Mutations in a nanobody designed against a Rieske (2Fe-2S) protein

The target was a Rieske (2Fe-2S) protein from Pseudomonadota, possibly a single domain of it.

Target sequence: MTIQTPPPPSEPSHLACARSDVPTDGAVLTCRVEGRAIAVARRSAGSDDIVAFDTRCPHMDGPLRLGRVVEGEVICPWHFFRFDVCTGHAVACDKSQMQLKIYPVKVLDEKVYVDIQ

Starting nanobody, numbered sequentially like the target: QVQLQESGGGLVQPGGSLRLSCAASGDTSNILVVGWYRQAPGHQRELVAVKNPGGNTKYTESVKGRFTISRDNARKMVYLQMNSLKPEDTAVYYCNAWVINRSGDTVRTLEYWGQGTQVTVSS

Here is the predicted structure of the unmutated complex.
Amino acid sequence: MTIQTPPPPSEPSHLACARSDVPTDGAVLTCRVEGRAIAVARRSAGSDDIVAFDTRCPHMDGPLRLGRVVEGEVICPWHFFRFDVCTGHAVACDKSQMQLKIYPVKVLDEKVYVDIQ
Amino acid sequence: QVQLQESGGGLVQPGGSLRLSCAASGDTSNILVVGWYRQAPGHQRELVAVKNPGGNTKYTESVKGRFTISRDNARKMVYLQMNSLKPEDTAVYYCNAWVINRSGDTVRTLEYWGQGTQVTVSS
């Protein structure tokens, strides 16, 4: 009894890290995916929900790799702008047109995959 | 490790002033961001002021023009000068720091808190 199943549909997502590599205390992990630096974090402290976003703040390229995620918002250490990590929208900001690039994430077998398109 | 210790809280009348101090000790060479938060009974902890090493500051709207955060790197101190105090400023005030942590090739931040100091503004 040998049944050959078709391969699953390919998706444009790439392995970034293990889920366990993602800090549980609100810190941001930097991963290199297809030559691009990608920020990976938990949606809130201790959460199993993994989010991924651009390492550069939309304002003036502030280093989100040194930012912190608090209650679903990443805070840039340069000018303290906050961005919703699910939508990328700036929060409570007079520059509401800024939007952080958010990358879709899938976690499979405790590995974090990111779609960088 | 970084330890933060607040002082300078107390009882003051409306319109008065207080200066809070936060002494940082331990491995303080990689402190990136310092700040003050406060928590009144029945409320969530809220941002009061933050300061980065480039001198950029941010204050919650209700304290702008009245409170000033400052930092003395040589003395490892963070201050909050609070002027024109109002009953609404009554809270426990917490010192906060973001500290760069390097482990191998990984760079991340860690967050540290003080134990808090009570500020009470009453007529």

All structures were computed, and changes in binding reflect a model's assessment of each predicted interface, not measurements.

V33Q+L110F underperformed the starting design, the initial reference, by a wide margin in silico and could not be placed reliably on the target. In CDR1, V33 had rested against target P77 and F80, a nonpolar surface that may suit a polar glutamine poorly. L110 in CDR3 had only grazed target D25 and R68. Either mutation could have been responsible.

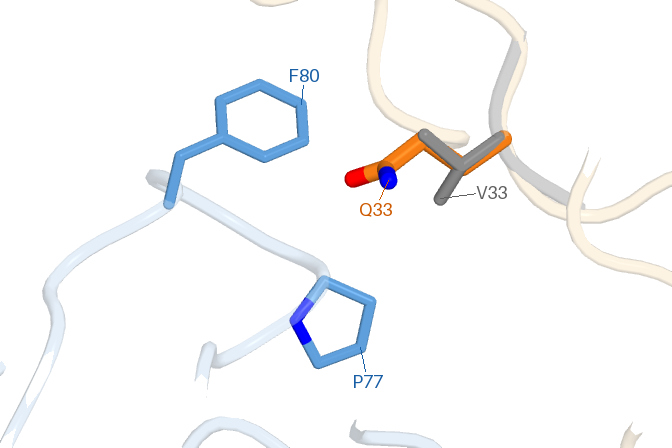
V33Q overlaid on the reference pose near target P77 and F80, with the old side chain gray, the new one orange and target residues blue. Each close-up shows one of several predicted models, with close polar atoms joined by dashes; some don't hold up in repeat predictions, and the text doesn't count them.

The predicted effect of N52Y+E111D was strongly negative, leaving the binding mode uncertain. N52 in CDR2 had hydrogen-bonded to the backbone of target P77 and W78 while lying against F80, an arrangement a bulky tyrosine probably could not reproduce. In CDR3, aspartate kept the charge but shortened the reach of E111, which had formed a salt bridge with target R68.

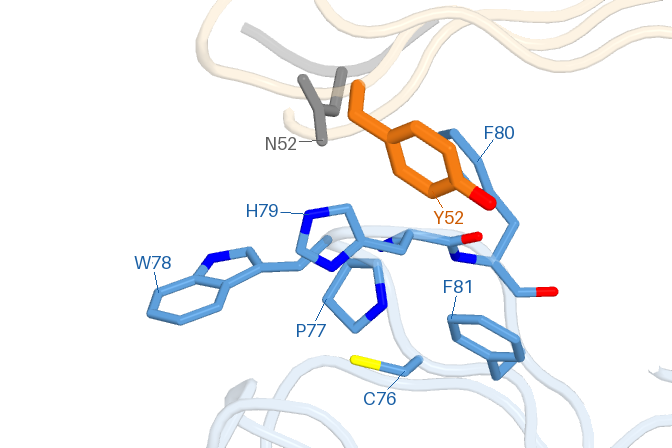
N52Y overlaid on the reference pose, with target residues C76 to F81.

L32A+R108P also underperformed heavily in silico, with no dependable complex. L32 in CDR1 had covered target L66 and P77, and R108 in CDR3 had lain against target P23 and A27. Alanine offers less hydrophobic surface, while proline removes a long side chain and constrains the backbone, so both changes were plausible liabilities.

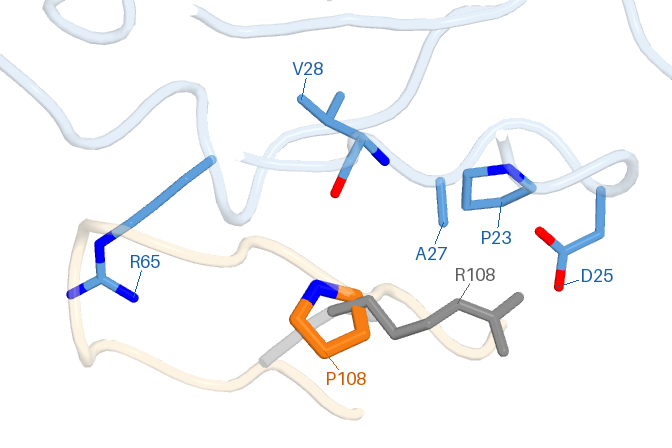
R108P overlaid on the reference pose near target P23, D25 and A27.

For L32I+L110R, the predicted effect was sharply negative and the orientation on the target was unresolved. Isoleucine preserved the hydrophobicity of L32 but branches closer to the backbone, which may have spoiled the fit against target L66 and P77. Alternatively, arginine at the peripheral position 110 may have been repelled by target R68.

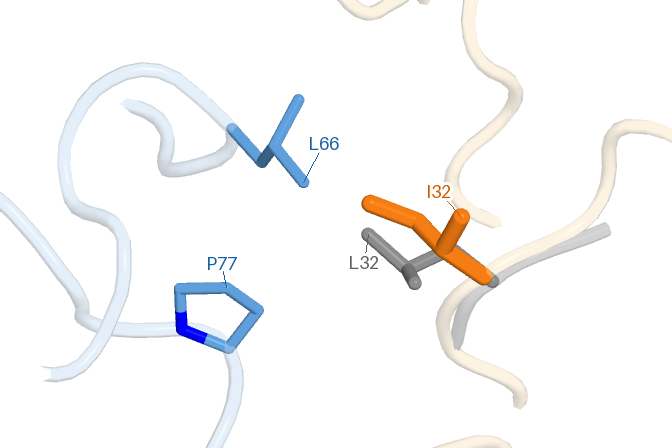
L32I beside target L66 and P77.

N52M+T109V fell far below the reference in silico and yielded no convincing placement. T109 in CDR3 had touched target L66 and hydrogen-bonded to the G67 backbone and to R68. Valine has nearly the shape of threonine but no hydroxyl, and methionine lacks the amide with which N52 could engage the backbone of target P77 and W78. Lost polar pairing at either site was a possible cause.

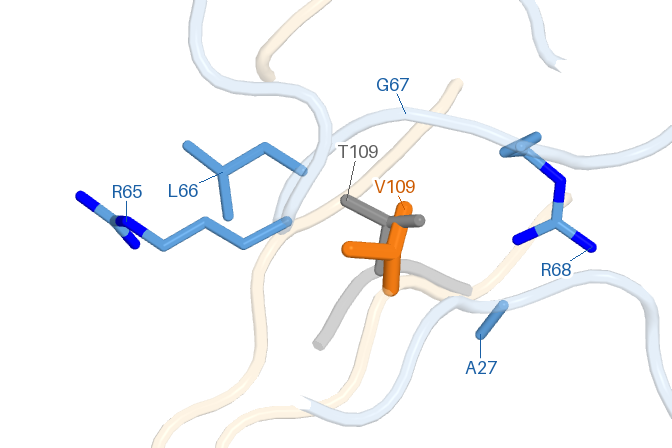
T109V overlaid on the reference pose near target L66, G67 and R68.

T106D+T109I had a large negative predicted effect, again without a reliable complex. T106 in CDR3 had merely brushed target L29, so its contacts explained little. Isoleucine, like valine, removed the hydroxyl of T109 beside target G67 and R68, although the added charge at 106 could also have mattered.

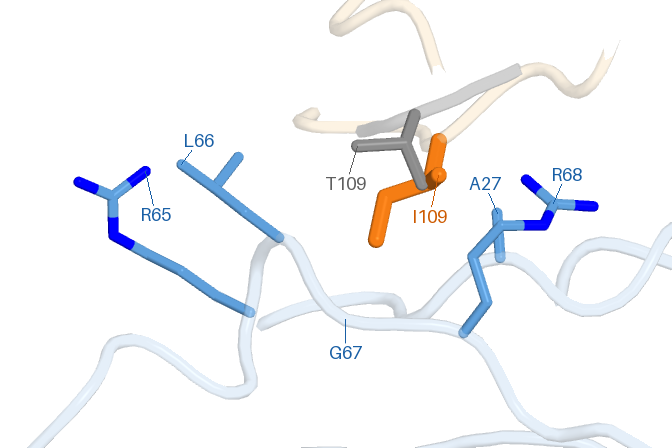
T109I overlaid on the reference pose near target L66, G67 and R68.

N56S+L110T underperformed markedly in silico, and its position on the target was uncertain. N56 in CDR2 had leaned on target H79 and hydrogen-bonded to both that residue and the W78 backbone. The smaller serine may have covered H79 less well. The marginal contacts of L110 gave no clear account of what threonine contributed.

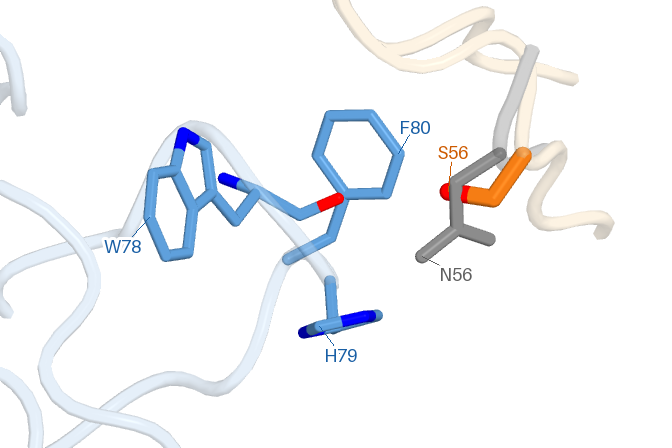
N56S overlaid on the reference pose near target W78, H79 and F80.

The predicted effect of K58Y+E111I was essentially neutral, and the starting design remained the reference. Tyrosine at 58 in CDR2 lay against target F80, as lysine had. Isoleucine at 111 still touched target R68 but gave up the salt bridge, and nanobody T109 lost its hydrogen bond to the target G67 backbone. These polar contacts therefore seemed dispensable, unless the tyrosine compensated for them.

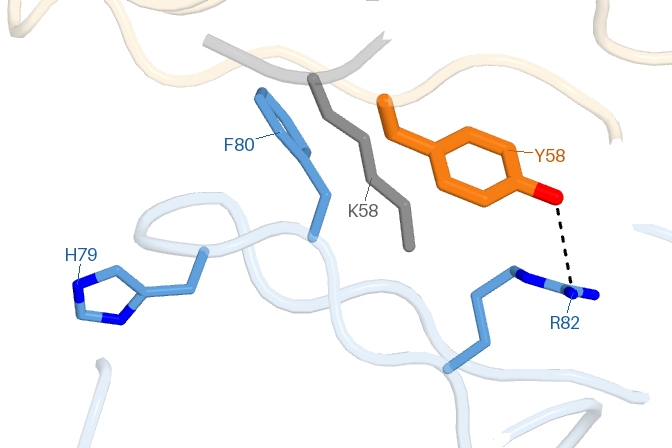
K58Y with target H79, F80 and R82.

N56V+N101V outperformed the reference in silico and replaced it. Valine at 56 gave up the hydrogen bonds to target W78 and H79 but contacted F80 as well as H79, suggesting that nonpolar coverage suited these rings. Nanobody K58 gained a hydrogen bond to the F80 backbone, while T109 lost its bond to target G67. Position 101 in CDR3 had no persistent target contact before or after, though an indirect contribution could not be excluded.

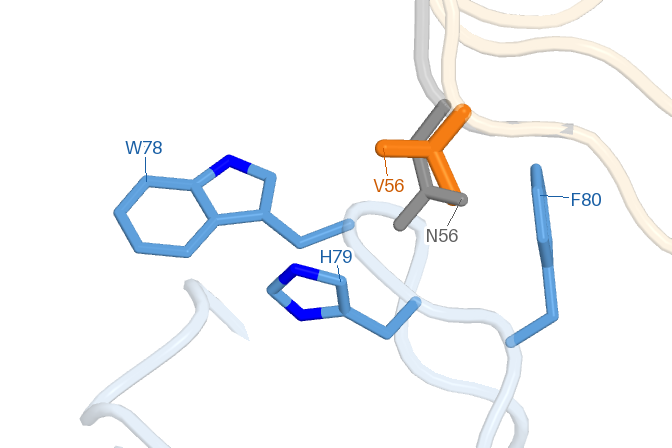
N56V with target W78, H79 and F80.

Against this new reference, V50I+R108S had a strongly negative predicted effect and no well-defined binding mode. V50 in CDR2 had sat against target F80, where even one extra carbon might cause crowding. Serine was probably too short to maintain the contact of R108 with target A27.

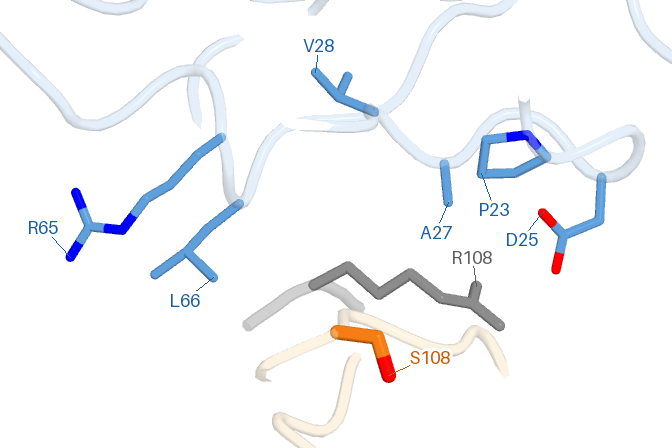
R108S overlaid on the reference pose near target P23, A27 and V28.

L32P+V50P underperformed severely in silico and could not be positioned with confidence. The mutant altered both the L32 contact with target L66 and P77 and the V50 contact with target F80. Proline also removes a backbone hydrogen-bond donor and restricts conformation, so the nanobody's own structure may have suffered.

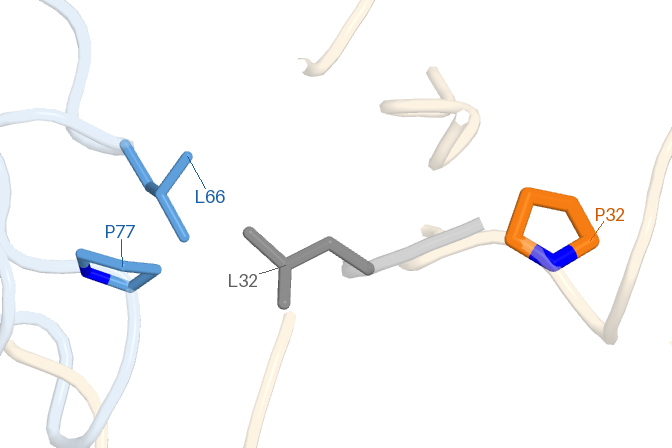
L32P overlaid on the reference pose beside target L66 and P77.

With R108Y+L110I, the predicted effect was again very negative and no reliable complex emerged. A rigid ring replaced the flexible arginine that had touched target A27, while isoleucine changed a residue that only skimmed target D25 and R68. Both mutations flanked nanobody T109 and might have disturbed its alignment with the target.

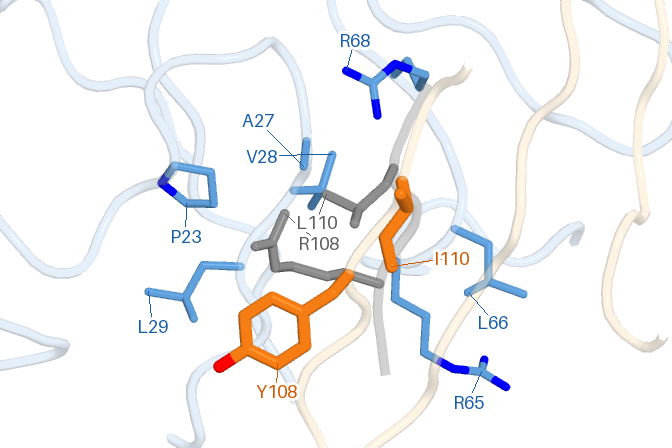
R108Y+L110I overlaid on the reference pose near target P23, A27, L66 and R68.

T57V+T109V substantially underperformed in silico, leaving the placement in doubt. T57 in CDR2 had made only glancing contact with target F80, whereas T109 had touched target L66 and hydrogen-bonded to R68 through both backbone and side chain. The repeated losses with nonpolar residues at 109 pointed to its hydroxyl, although no mutant changed that position alone.

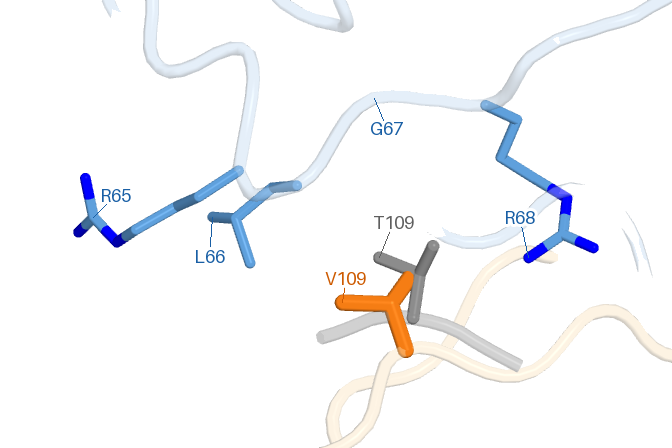
T109V overlaid on the reference pose near target R65, L66, G67 and R68.

The predicted effect of K51L+K58W was large and negative, and neither new CDR2 residue kept a consistent target contact. K51 had scarcely reached target F80, but K58 had lain against it and hydrogen-bonded to its backbone, despite the nearby positive charge of target R82. Because tyrosine had been tolerated at 58 in an earlier background, the greater bulk of tryptophan, or the change at 51, seemed a likelier cause than the missing lysine alone.

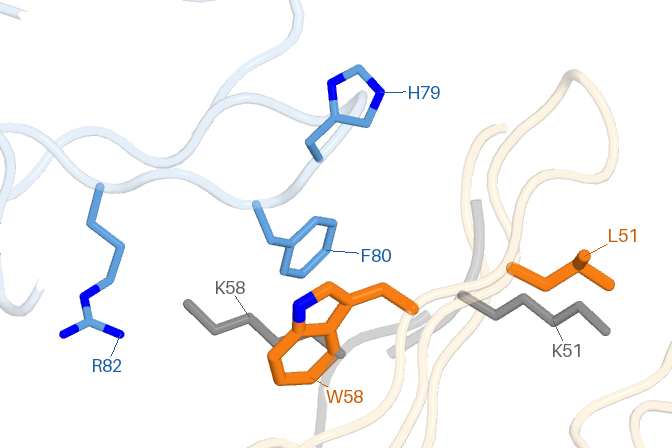
K51L+K58W with target H79, F80 and R82.

P53V+V56Y outperformed the reference in silico and was carried forward. Tyrosine at 56 kept the contacts with target H79 and F80, and its broad ring may have covered them better than valine. Nanobody K58 also no longer sat close to the like-charged target R82. Position 53 had no lasting target contact with either residue, but replacing proline could have relaxed CDR2, so the gain could not be assigned to tyrosine alone.

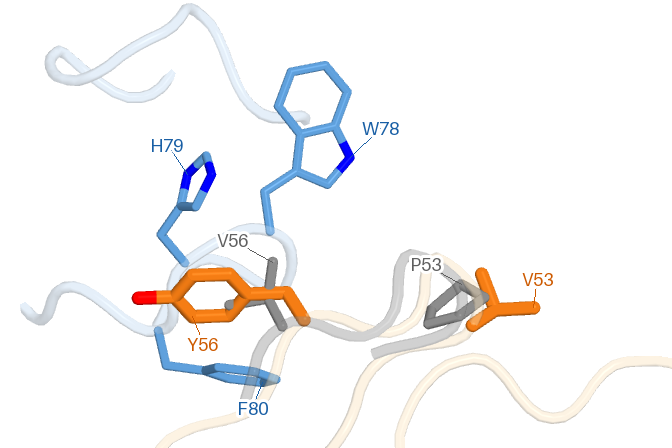
P53V+V56Y with target W78, H79 and F80.

L32A+Y56R fell well short of the updated reference in silico, with a large loss and no trustworthy binding mode. Alanine again reduced the side chain that covered target L66 and P77, and arginine replaced the ring against target H79 and F80 with a flexible, charged group. Since L32A had already appeared in a strongly negative mutant, arginine's own effect remained unclear.

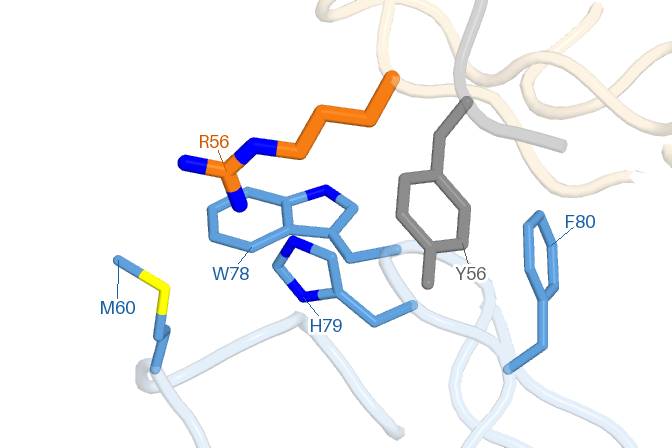
Y56R near target M60, W78, H79 and F80.

The best design overall carried P53V+N56Y+N101V relative to the start. It outperformed the starting design by a wide margin in silico, and its interface was predicted with confidence.

Final sequence: QVQLQESGGGLVQPGGSLRLSCAASGDTSNILVVGWYRQAPGHQRELVAVKNVGGYTKYTESVKGRFTISRDNARKMVYLQMNSLKPEDTAVYYCNAWVIVRSGDTVRTLEYWGQGTQVTVSS

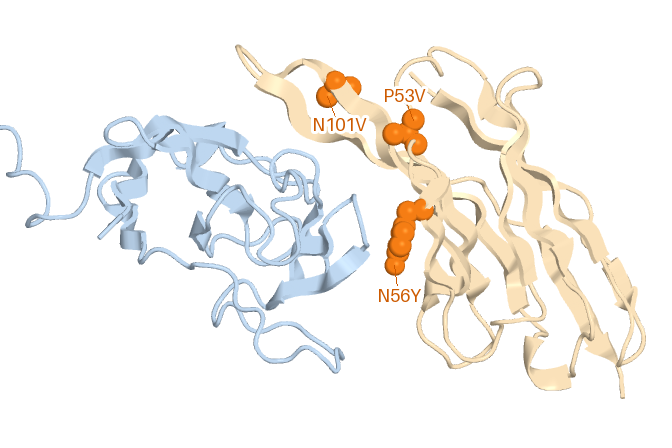
The final complex, with the target pale blue, the nanobody pale orange and side chains that differ from the start shown as orange spheres.

Taken together, the predictions favored close, largely nonpolar coverage of the target loop spanning P77 to H79 and the adjoining strand residue F80. Nanobody V33 and V50 supplied compact hydrophobic groups against F80, and K58 lay along it while bonding to its backbone. Position 56 did best with tyrosine over H79 and F80, followed by valine, each introduced with a partner mutation. N52 provided a small amide suited to the target backbone at P77 and W78.

At the neighboring patch from target L66 to R68, the predictions favored keeping nanobody L32 across L66 and P77, with I100 and V107 also on L66. The large ring of W98, never mutated, spanned target G67, R68, I75 and P77. T109 supplied hydrogen bonds to R68, and the long side chain of R108 reached target P23. The salt bridge from E111 to R68 appeared more negotiable.

The predictions disfavored mutants that removed the amide at 52 or the hydroxyl at 109, placed tryptophan at 58, or altered 32, 33, 50, 108 or even the peripheral 110. Because every mutant carried two mutations, these cautions applied to combinations and only by inference to single residues.